# Tuning a minibinder against a GIY-YIG domain protein

The target is a GIY-YIG domain-containing protein from the Patescibacteria group: MKFYYVYLLYNPKKNFIYIGYSENLKQRVQEHDKGKVKSTKFYTPLKLIFYEAYPTRSDAQRREKYLKSNKGRTTLMTMMKDFFEKG

The starting design is a minibinder of 94 residues: MALSDEALDKFLKNVFKAATKAKKVEIEIKKVRSEDGKEYTAIEIKFFDDDGKIVAYFLSLIGSDGTVLIVQVFGPDIDLDLLDLIKEKLEEIQ

A model of the two together, with the target as the first chain:
């Protein structure tokens, strides 16, 4: 069974959050860590702090679009409230 | 099907290095049903520090065929290789 991932990368020192989609989460995270992704290369090191797995591509891509919206960002902050306040 | 809290605790402490600071672990196991009538077992695990704040979270679904899917995870630095080990251990105790 194939899964489709929506994930969050975080650099706490730069207060930077990246939301992404991938069909191969391990490979994609490694590309970010090696500075091979233009949108994040200046924000390394990045930590994987969240992911969700979906059985269909359309559900994962719909979720990625939502989490990138203002409403989705609020949902993330509410869901992980204690995590972000620990800091 | 039986889950050992002690065995699960040992493996999760190895998975989340920040979880070595975890004071308390809460495990909830529920049966859930999808709209098409399929049943799943949901395992939700919350890790708390000394201040009572969540430092890590893990949610998996187990299908009737015993297949384990880790559907939602957050924590300070998720190690995907270690999550694969958790999945294997959950499948072993099914």
């Amino acid at each position: 069974m194939k899964f489709y991932y929506v994930y969050l990368l975080y650099n706490p020192k730069k207060n930077f959050i990246y939301i992404g989609y991938s069909e191969n989460l391990k490979q994609r995270v490694q590309e970010h860590d090696k500075g091979k992704v233009k949108s994040t290369k200046f924000y390394t090191p990045l930590k994987l702090i969240f992911y969700e797995a979906y059985p269909t591509r359309s559900d994962a891509q719909r979720r990625e679009k939502y989490l990138k919206s203002n409403k989705g960002r609020t949902t993330l902050m509410t869901m992980m409230k204690d995590f972000f306040e620990k800091g | 099907m039986a889950l050992s809290d002690e065995a699960l605790d040992k493996f999760l402490k190895n998975v989340f290095k920040a979880a070595t600071k975890a004071k308390k672990v809460e495990i909830e196991i529920k049966k859930v049903r999808s709209e098409d009538g399929k049943e799943y077992t949901a395992i939700e695990i919350k890790f708390f520090d000394d201040d009572g704040k969540i430092v890590a979270y893990f949610l998996s679904l187990i299908g009737s065929d015993g297949t384990v899917l880790i559907v939602q995870v957050f924590g300070p630095d998720i190690d995907l290789d270690l999550l694969d080990l958790i999945k294997e251990k959950l499948e072993e105790i099914q």

Every structure and binding effect described here is a computational prediction, not a measurement.

The site centers on the edge of a target β-strand running through L48, I49, F50, Y51, E52 and A53. The binder lays its fourth strand and the following loop alongside it, so that binder V71, V73, G75 and I78 form backbone hydrogen bonds with target A53, Y51, I49 and L48, respectively. Binder F74 rests against target F50 and M80. From the binder's second helix, L80 and L83 meet target Y51, while D81 and D84 form salt bridges with target K26.

Each candidate is compared with the reference, the best design so far, which is initially the starting design.

## V68I and I70L

The pair V68I and I70L is predicted to be beneficial. Binder V68, in the loop before the fourth strand, has no stable target contact, whereas the larger isoleucine reaches target F3. On the strand, binder I70 only grazes target Y51 and A53, but leucine settles against E52 and Y54. Elsewhere, binder K87 replaces L69 against target F3, and binder D49 loses a salt bridge with target K86.

Better packing against aromatic rings plausibly explains the gain, though neither substitution can be credited alone. This candidate becomes the reference.

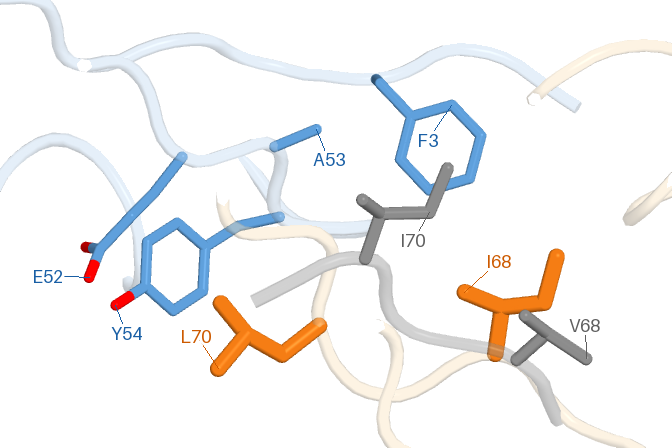
V68I and I70L near target F3, E52, A53 and Y54, with the old binder laid onto the new pose, old side chains gray, new ones orange and target residues blue. The close-ups each come from a single predicted structure, whose polar contacts are dashed; the discussion ignores those that don't recur across predictions.

## V73I and I78K

With V73I and I78K, computed binding goes down sharply. In the reference, binder V73 lies against target Y51, and binder I78, in the loop after the strand, nestles among target L48, I49, F50 and Y51. The candidate has no reliable pose, so its contacts are unknown. Placing a charged lysine in such hydrophobic surroundings is a likely cost, and the extra bulk at 73 may add to it. Neither substitution is kept.

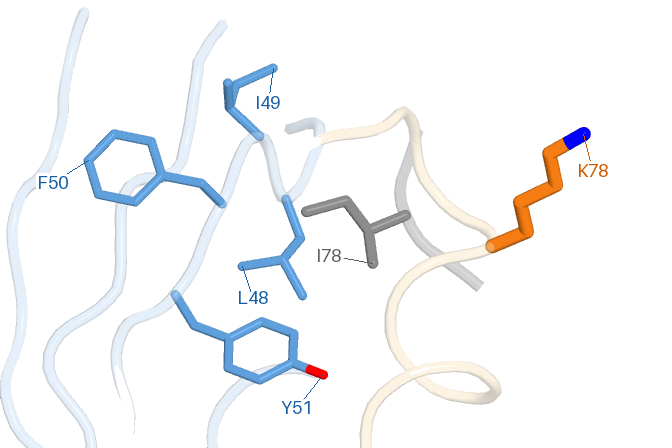
I78K beside target L48, I49, F50 and Y51.

## E91D

E91D is predicted to be neutral. It shortens an acidic side chain in the binder's second helix, and both versions merely brush target M1. Contacts shift elsewhere: binder L80 gains target Q30, for example, while binder D81 loses its salt bridge with target K26. Position 91 seems too peripheral for so mild a change to matter, and the reference keeps E91.

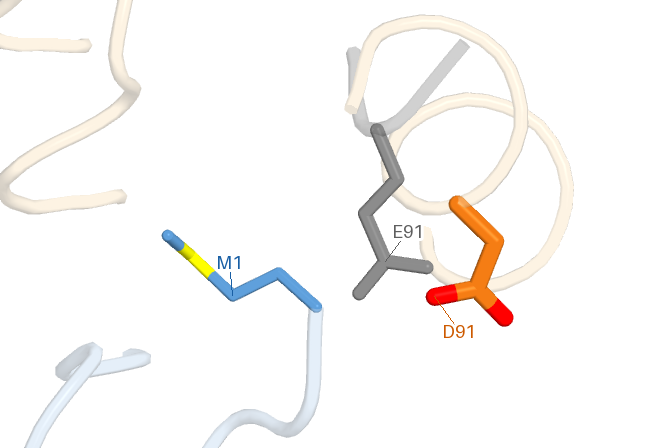
E91D near target M1, with the old binder laid onto the new pose.

## L69M

L69M leaves computed binding about the same. At the start of the binder's fourth strand, leucine skims target Y54 and P55, and methionine skims A53 and P55. Exchanging one hydrophobic side chain for a more flexible one creates no firm contact, and the reference stands.

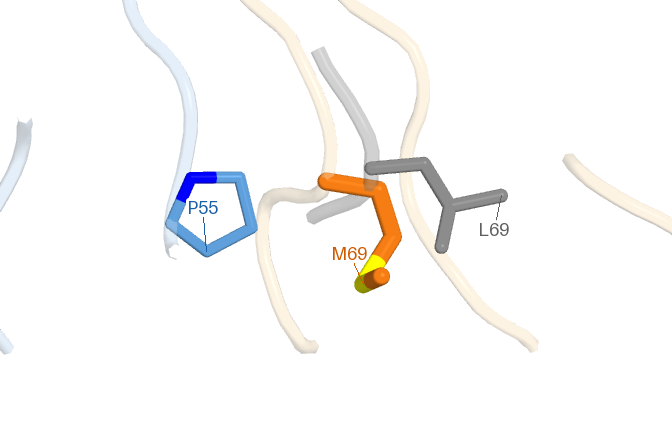
L69M beside target P55.

## I68Y, L70D and D81S

The candidate with I68Y, L70D and D81S is far inferior by the score. It alters the binder residues that meet target F3, target E52 and Y54, and target K26, respectively, and it cannot be placed on the target with confidence.

L70D is a natural suspect, since it would replace hydrophobic packing with a negative charge beside target E52. However, tyrosine may also crowd the loop at 68, and serine cannot form a salt bridge. All are discarded.

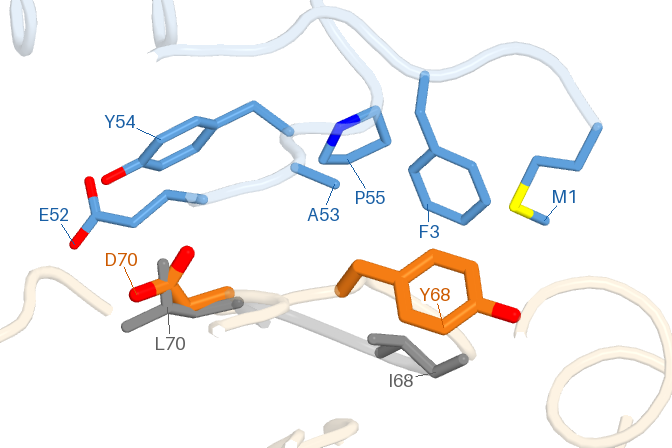
L70D and I68Y with target F3, E52, Y54 and their neighbors.

## V71P

V71P is predicted to be strongly deleterious. Binder V71 sits in the fourth strand, hydrogen-bonded through its backbone to target A53. Proline lacks an amide hydrogen, and its ring restricts the backbone to angles poorly suited to a regular strand. No trustworthy pose emerges, but disrupted strand pairing is a reasonable inference. Valine stays.

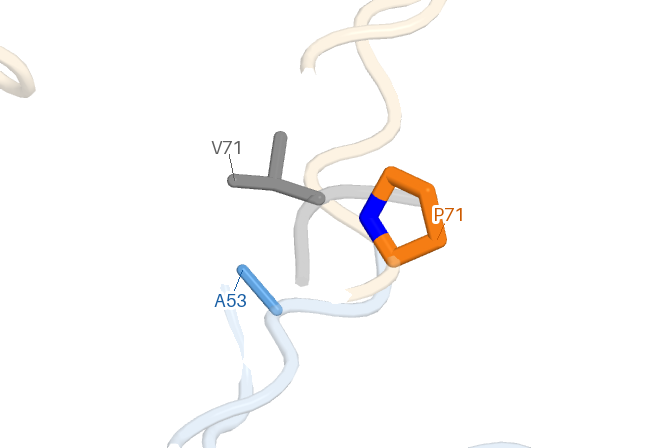
V71P opposite target A53.

## I78Y

The I78Y candidate is predicted to bind much more weakly. Binder I78 combines a backbone hydrogen bond to target L48 with packing along target L48 through Y51. Where tyrosine would sit is uncertain, as the modelled complex is unreliable. Because this substitution comes alone, it shows that the position is sensitive, probably because a long ring with a hydroxyl does not fit the space isoleucine fills. The reference retains I78.

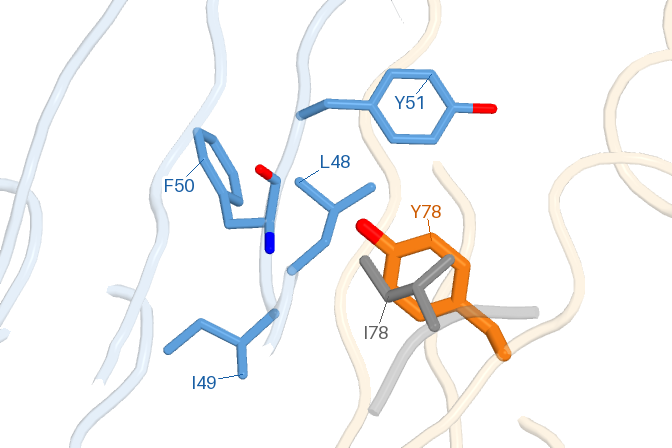
I78Y beside target L48, I49, F50 and Y51.

## L70G and V73F

Computed binding falls steeply with L70G and V73F, both in the binder's fourth strand. Glycine removes the side chain that lies against target E52 and Y54, and it generally destabilizes strands. Phenylalanine puts a large ring where valine fits against target Y51. Either could spoil the pairing, and there is no dependable pose to inspect. The reference is unchanged.

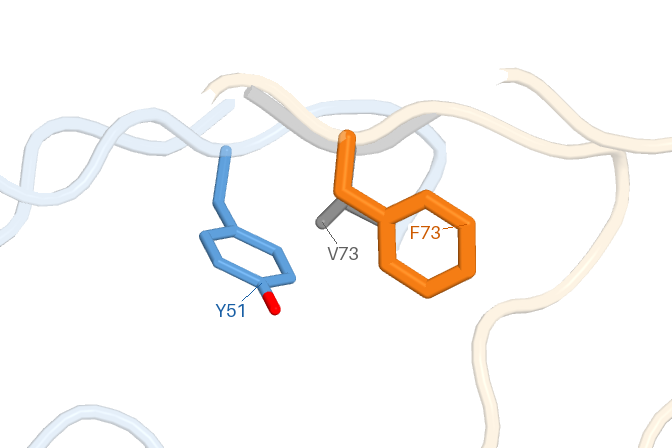
V73F next to target Y51.

## I54L and I68F

Together, I54L and I68F are predicted to be deleterious. In the reference, these binder loop residues touch aromatic side chains, I54 meeting target F83 and I68 meeting target F3. The candidate's placement is too uncertain to reveal new contacts. The ring at 68 may be too bulky, although the altered branching at 54 could also contribute. Both isoleucines remain.

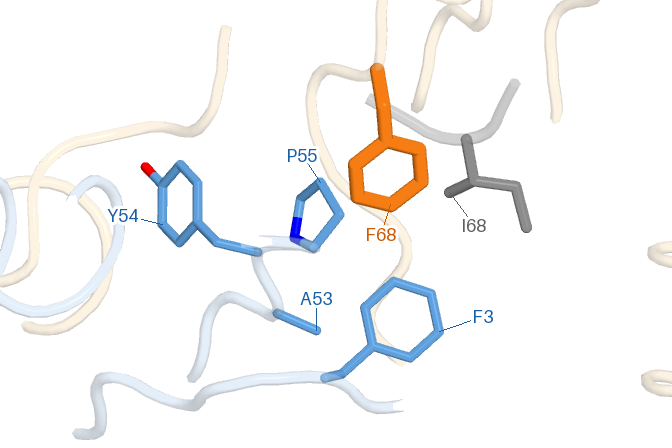
I68F near target F3, A53, Y54 and P55, with the candidate laid onto the earlier design's pose.

## I68A, D77E and L80H

Combining I68A, D77E and L80H gives a candidate that is greatly inferior by the score. In the reference, binder I68 contacts target F3, binder D77 contacts target K47, and binder L80, in the second helix, sits among target L25, K26, V29 and L48.

No convincing pose is found for the candidate. Alanine may be too short to reach target F3, and polar histidine may suit the largely hydrophobic patch poorly. D77E preserves the charge, and its own effect cannot be separated here. The set is dropped.

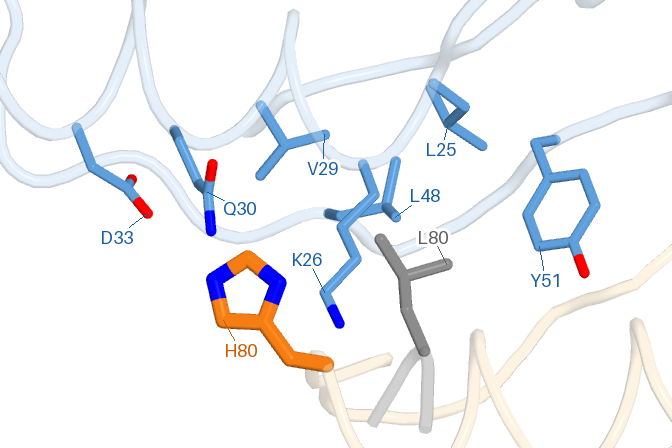
L80H among target L25, K26, V29, Q30, D33, L48 and Y51.

## P76F

With P76F, the binder is expected to bind more weakly. Proline, in the loop just after the fourth strand, rests on target F83, while phenylalanine gives up that contact and only grazes target I49. New packing of binder K53 on target K86 and binder D84 on target K26 does not compensate. A larger hydrophobic residue need not bury more surface, and proline may also help shape this loop. P76 is retained.

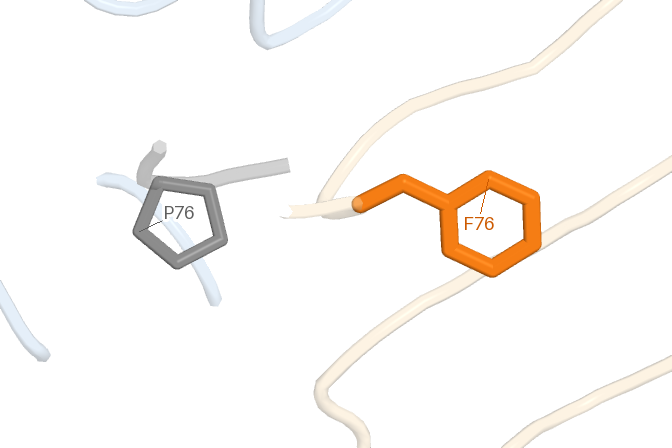
P76F, with the old binder laid onto the new pose.

## L69Q

L69Q is superior by the score. Like the leucine it replaces on the binder's fourth strand, glutamine makes only glancing contact with target Y54 and P55, and it also brushes A53. Meanwhile, binder K87 loses its packing against target F3. These contacts do not explain the improvement. The candidate becomes the reference, adding Q69 to I68 and L70.

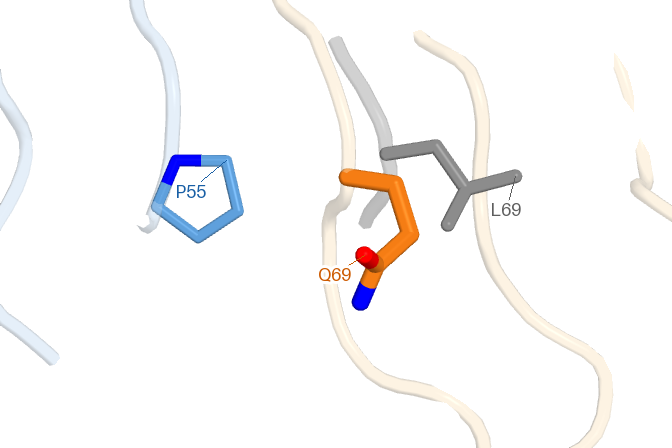
L69Q beside target P55.

## Q72R and F74M

Computed binding goes up with Q72R and F74M, both on the binder's fourth strand. Glutamine at 72 lies against target F50 and E52 and hydrogen-bonds to E52. Arginine keeps that packing, reaches target M79 and forms a salt bridge with E52, though it also approaches the like charge of target R63. Methionine at 74 meets the same target residues as phenylalanine: F50, M79, M80 and F83. Elsewhere, binder I54 gains target D82 and binder L83 gains target L25.

The salt bridge is an appealing explanation, but flexible methionine may also fit its hydrophobic cluster better. Both substitutions are carried forward.

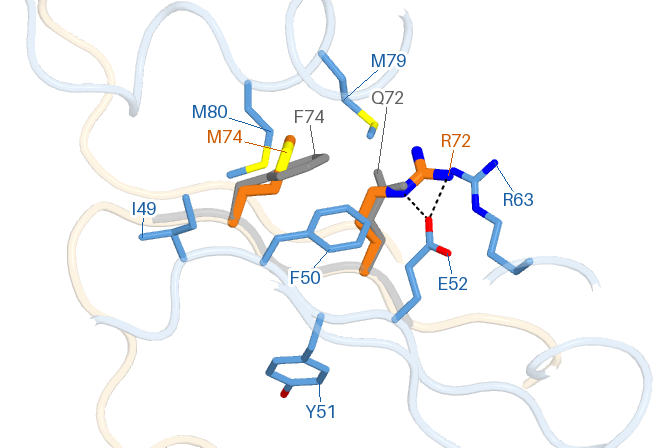
Q72R and F74M with target F50, E52, R63, M79, M80 and their neighbors.

## D50K and G75A

The candidate carrying D50K and G75A is predicted to bind more tightly. Binder loop position 50 has no lasting target contact with either side chain. At the end of the fourth strand, alanine preserves glycine's backbone hydrogen bond with target I49. Binder L90 gains contact with target F3, while binder D81 loses its salt bridge with target K26.

Alanine may stiffen the strand, or the charge reversal may act at a distance, but the contacts leave the cause open. Both enter the reference.

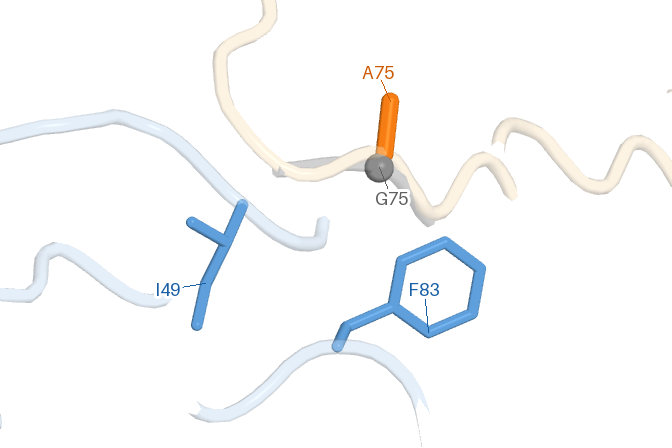
G75A near target I49 and F83.

## A56L, S60A and D77E

A56L, S60A and D77E are jointly predicted to be beneficial. In the binder's third strand, position 56 loses a faint contact with target F83, and position 60 has no stable target contact before or after. In the loop, binder E77 lies against target K47 as aspartate does. Binder P76 shifts from target F83 to F84, and binder I54 loses target D82.

Direct contacts offer no clear explanation, although the third-strand substitutions might improve the binder's internal packing. This candidate becomes the reference.

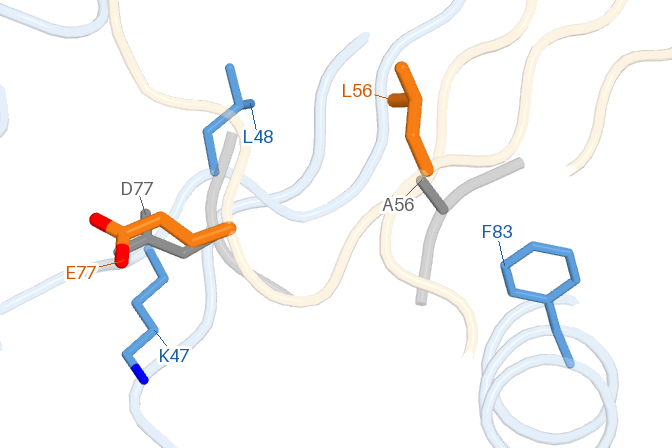
D77E and A56L with target K47, L48 and F83.

## I54Q, T67S and Q69V

The combination I54Q, T67S and Q69V is roughly level with the reference by the score. In the binder's loops, glutamine at 54 keeps the contact with target F83, and serine at 67 loses a marginal one with target M1. Valine at 69 skims target A53, Y54 and P55 just as glutamine does, and binder P76 moves back from target F84 to F83. These positions may be tolerant, or their effects may cancel. None of the substitutions is adopted.

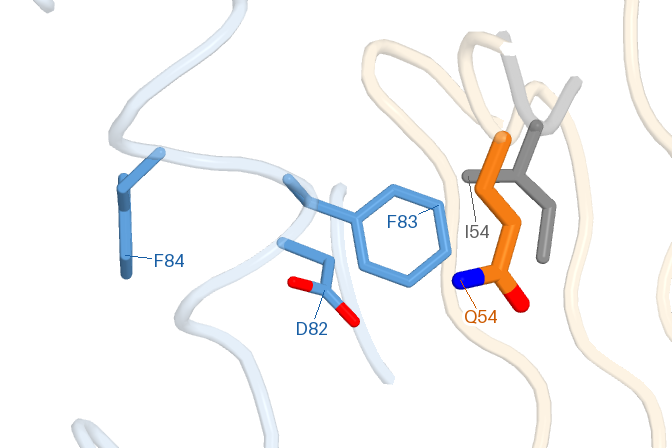
I54Q near target D82, F83 and F84.

## I27L and D51N

I27L with D51N is predicted to be neutral. Binder position 27 lies in the first strand and position 51 in a loop, and neither holds a target contact before or after. The result fits modest changes outside the interface, and the reference stands.

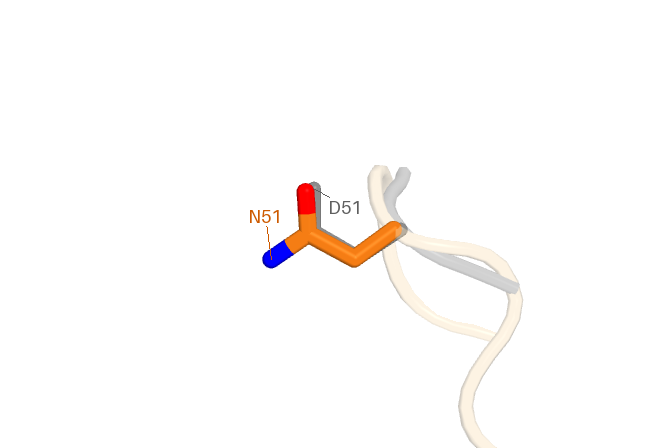
D51N in the binder.

## The resulting design

The best design overall is the reference established by A56L, S60A and D77E. It also carries D50K, V68I, L69Q, I70L, Q72R, F74M and G75A. It is far superior to the starting design by the score, and its interface is predicted with confidence.

Its sequence is: MALSDEALDKFLKNVFKAATKAKKVEIEIKKVRSEDGKEYTAIEIKFFDKDGKIVLYFLALIGSDGTIQLVRVMAPEIDLDLLDLIKEKLEEIQ

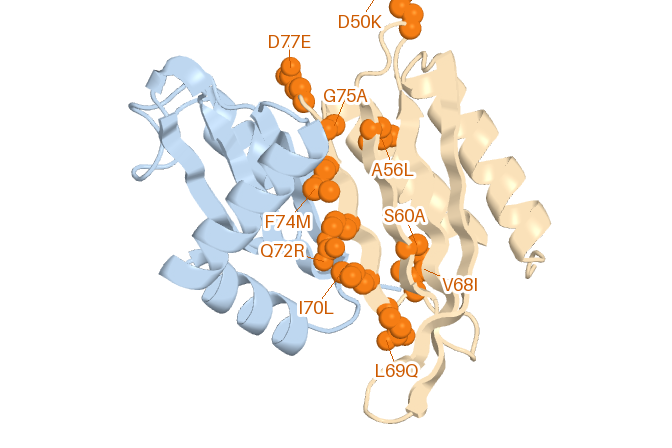
The whole final complex, with the target pale blue, the binder pale orange and side chains that differ from the start as orange spheres.

## What this target wants from a binder

The predictions favor a binder that extends the target's β-sheet, with binder positions 71, 73, 75 and 78 hydrogen-bonded to the backbone of target A53, Y51, I49 and L48. Valine suits 71 and 73, alanine suits 75, and isoleucine suits 78.

Around that pairing, they favor nonaromatic hydrophobic side chains: binder I68 against target F3, binder L70 against target Y54, binder M74 among target F50, M79, M80 and F83, and binder L80 and L83 against the target helix bearing K26. Complementary charges complete the interface, with binder R72 facing target E52 and binder D84 facing target K26. The salt bridge from binder D81 appears dispensable. Several of these residues arrive in groups or are never varied, so their individual contributions remain uncertain.

The clearest things to avoid in the binder are proline at 71, tyrosine at 78 and phenylalanine at 76, each of which lowers computed binding on its own. Combined substitutions also cast suspicion on lysine at 78, aspartate or glycine at 70, larger residues at 73, aromatics or alanine at 68, and histidine at 80.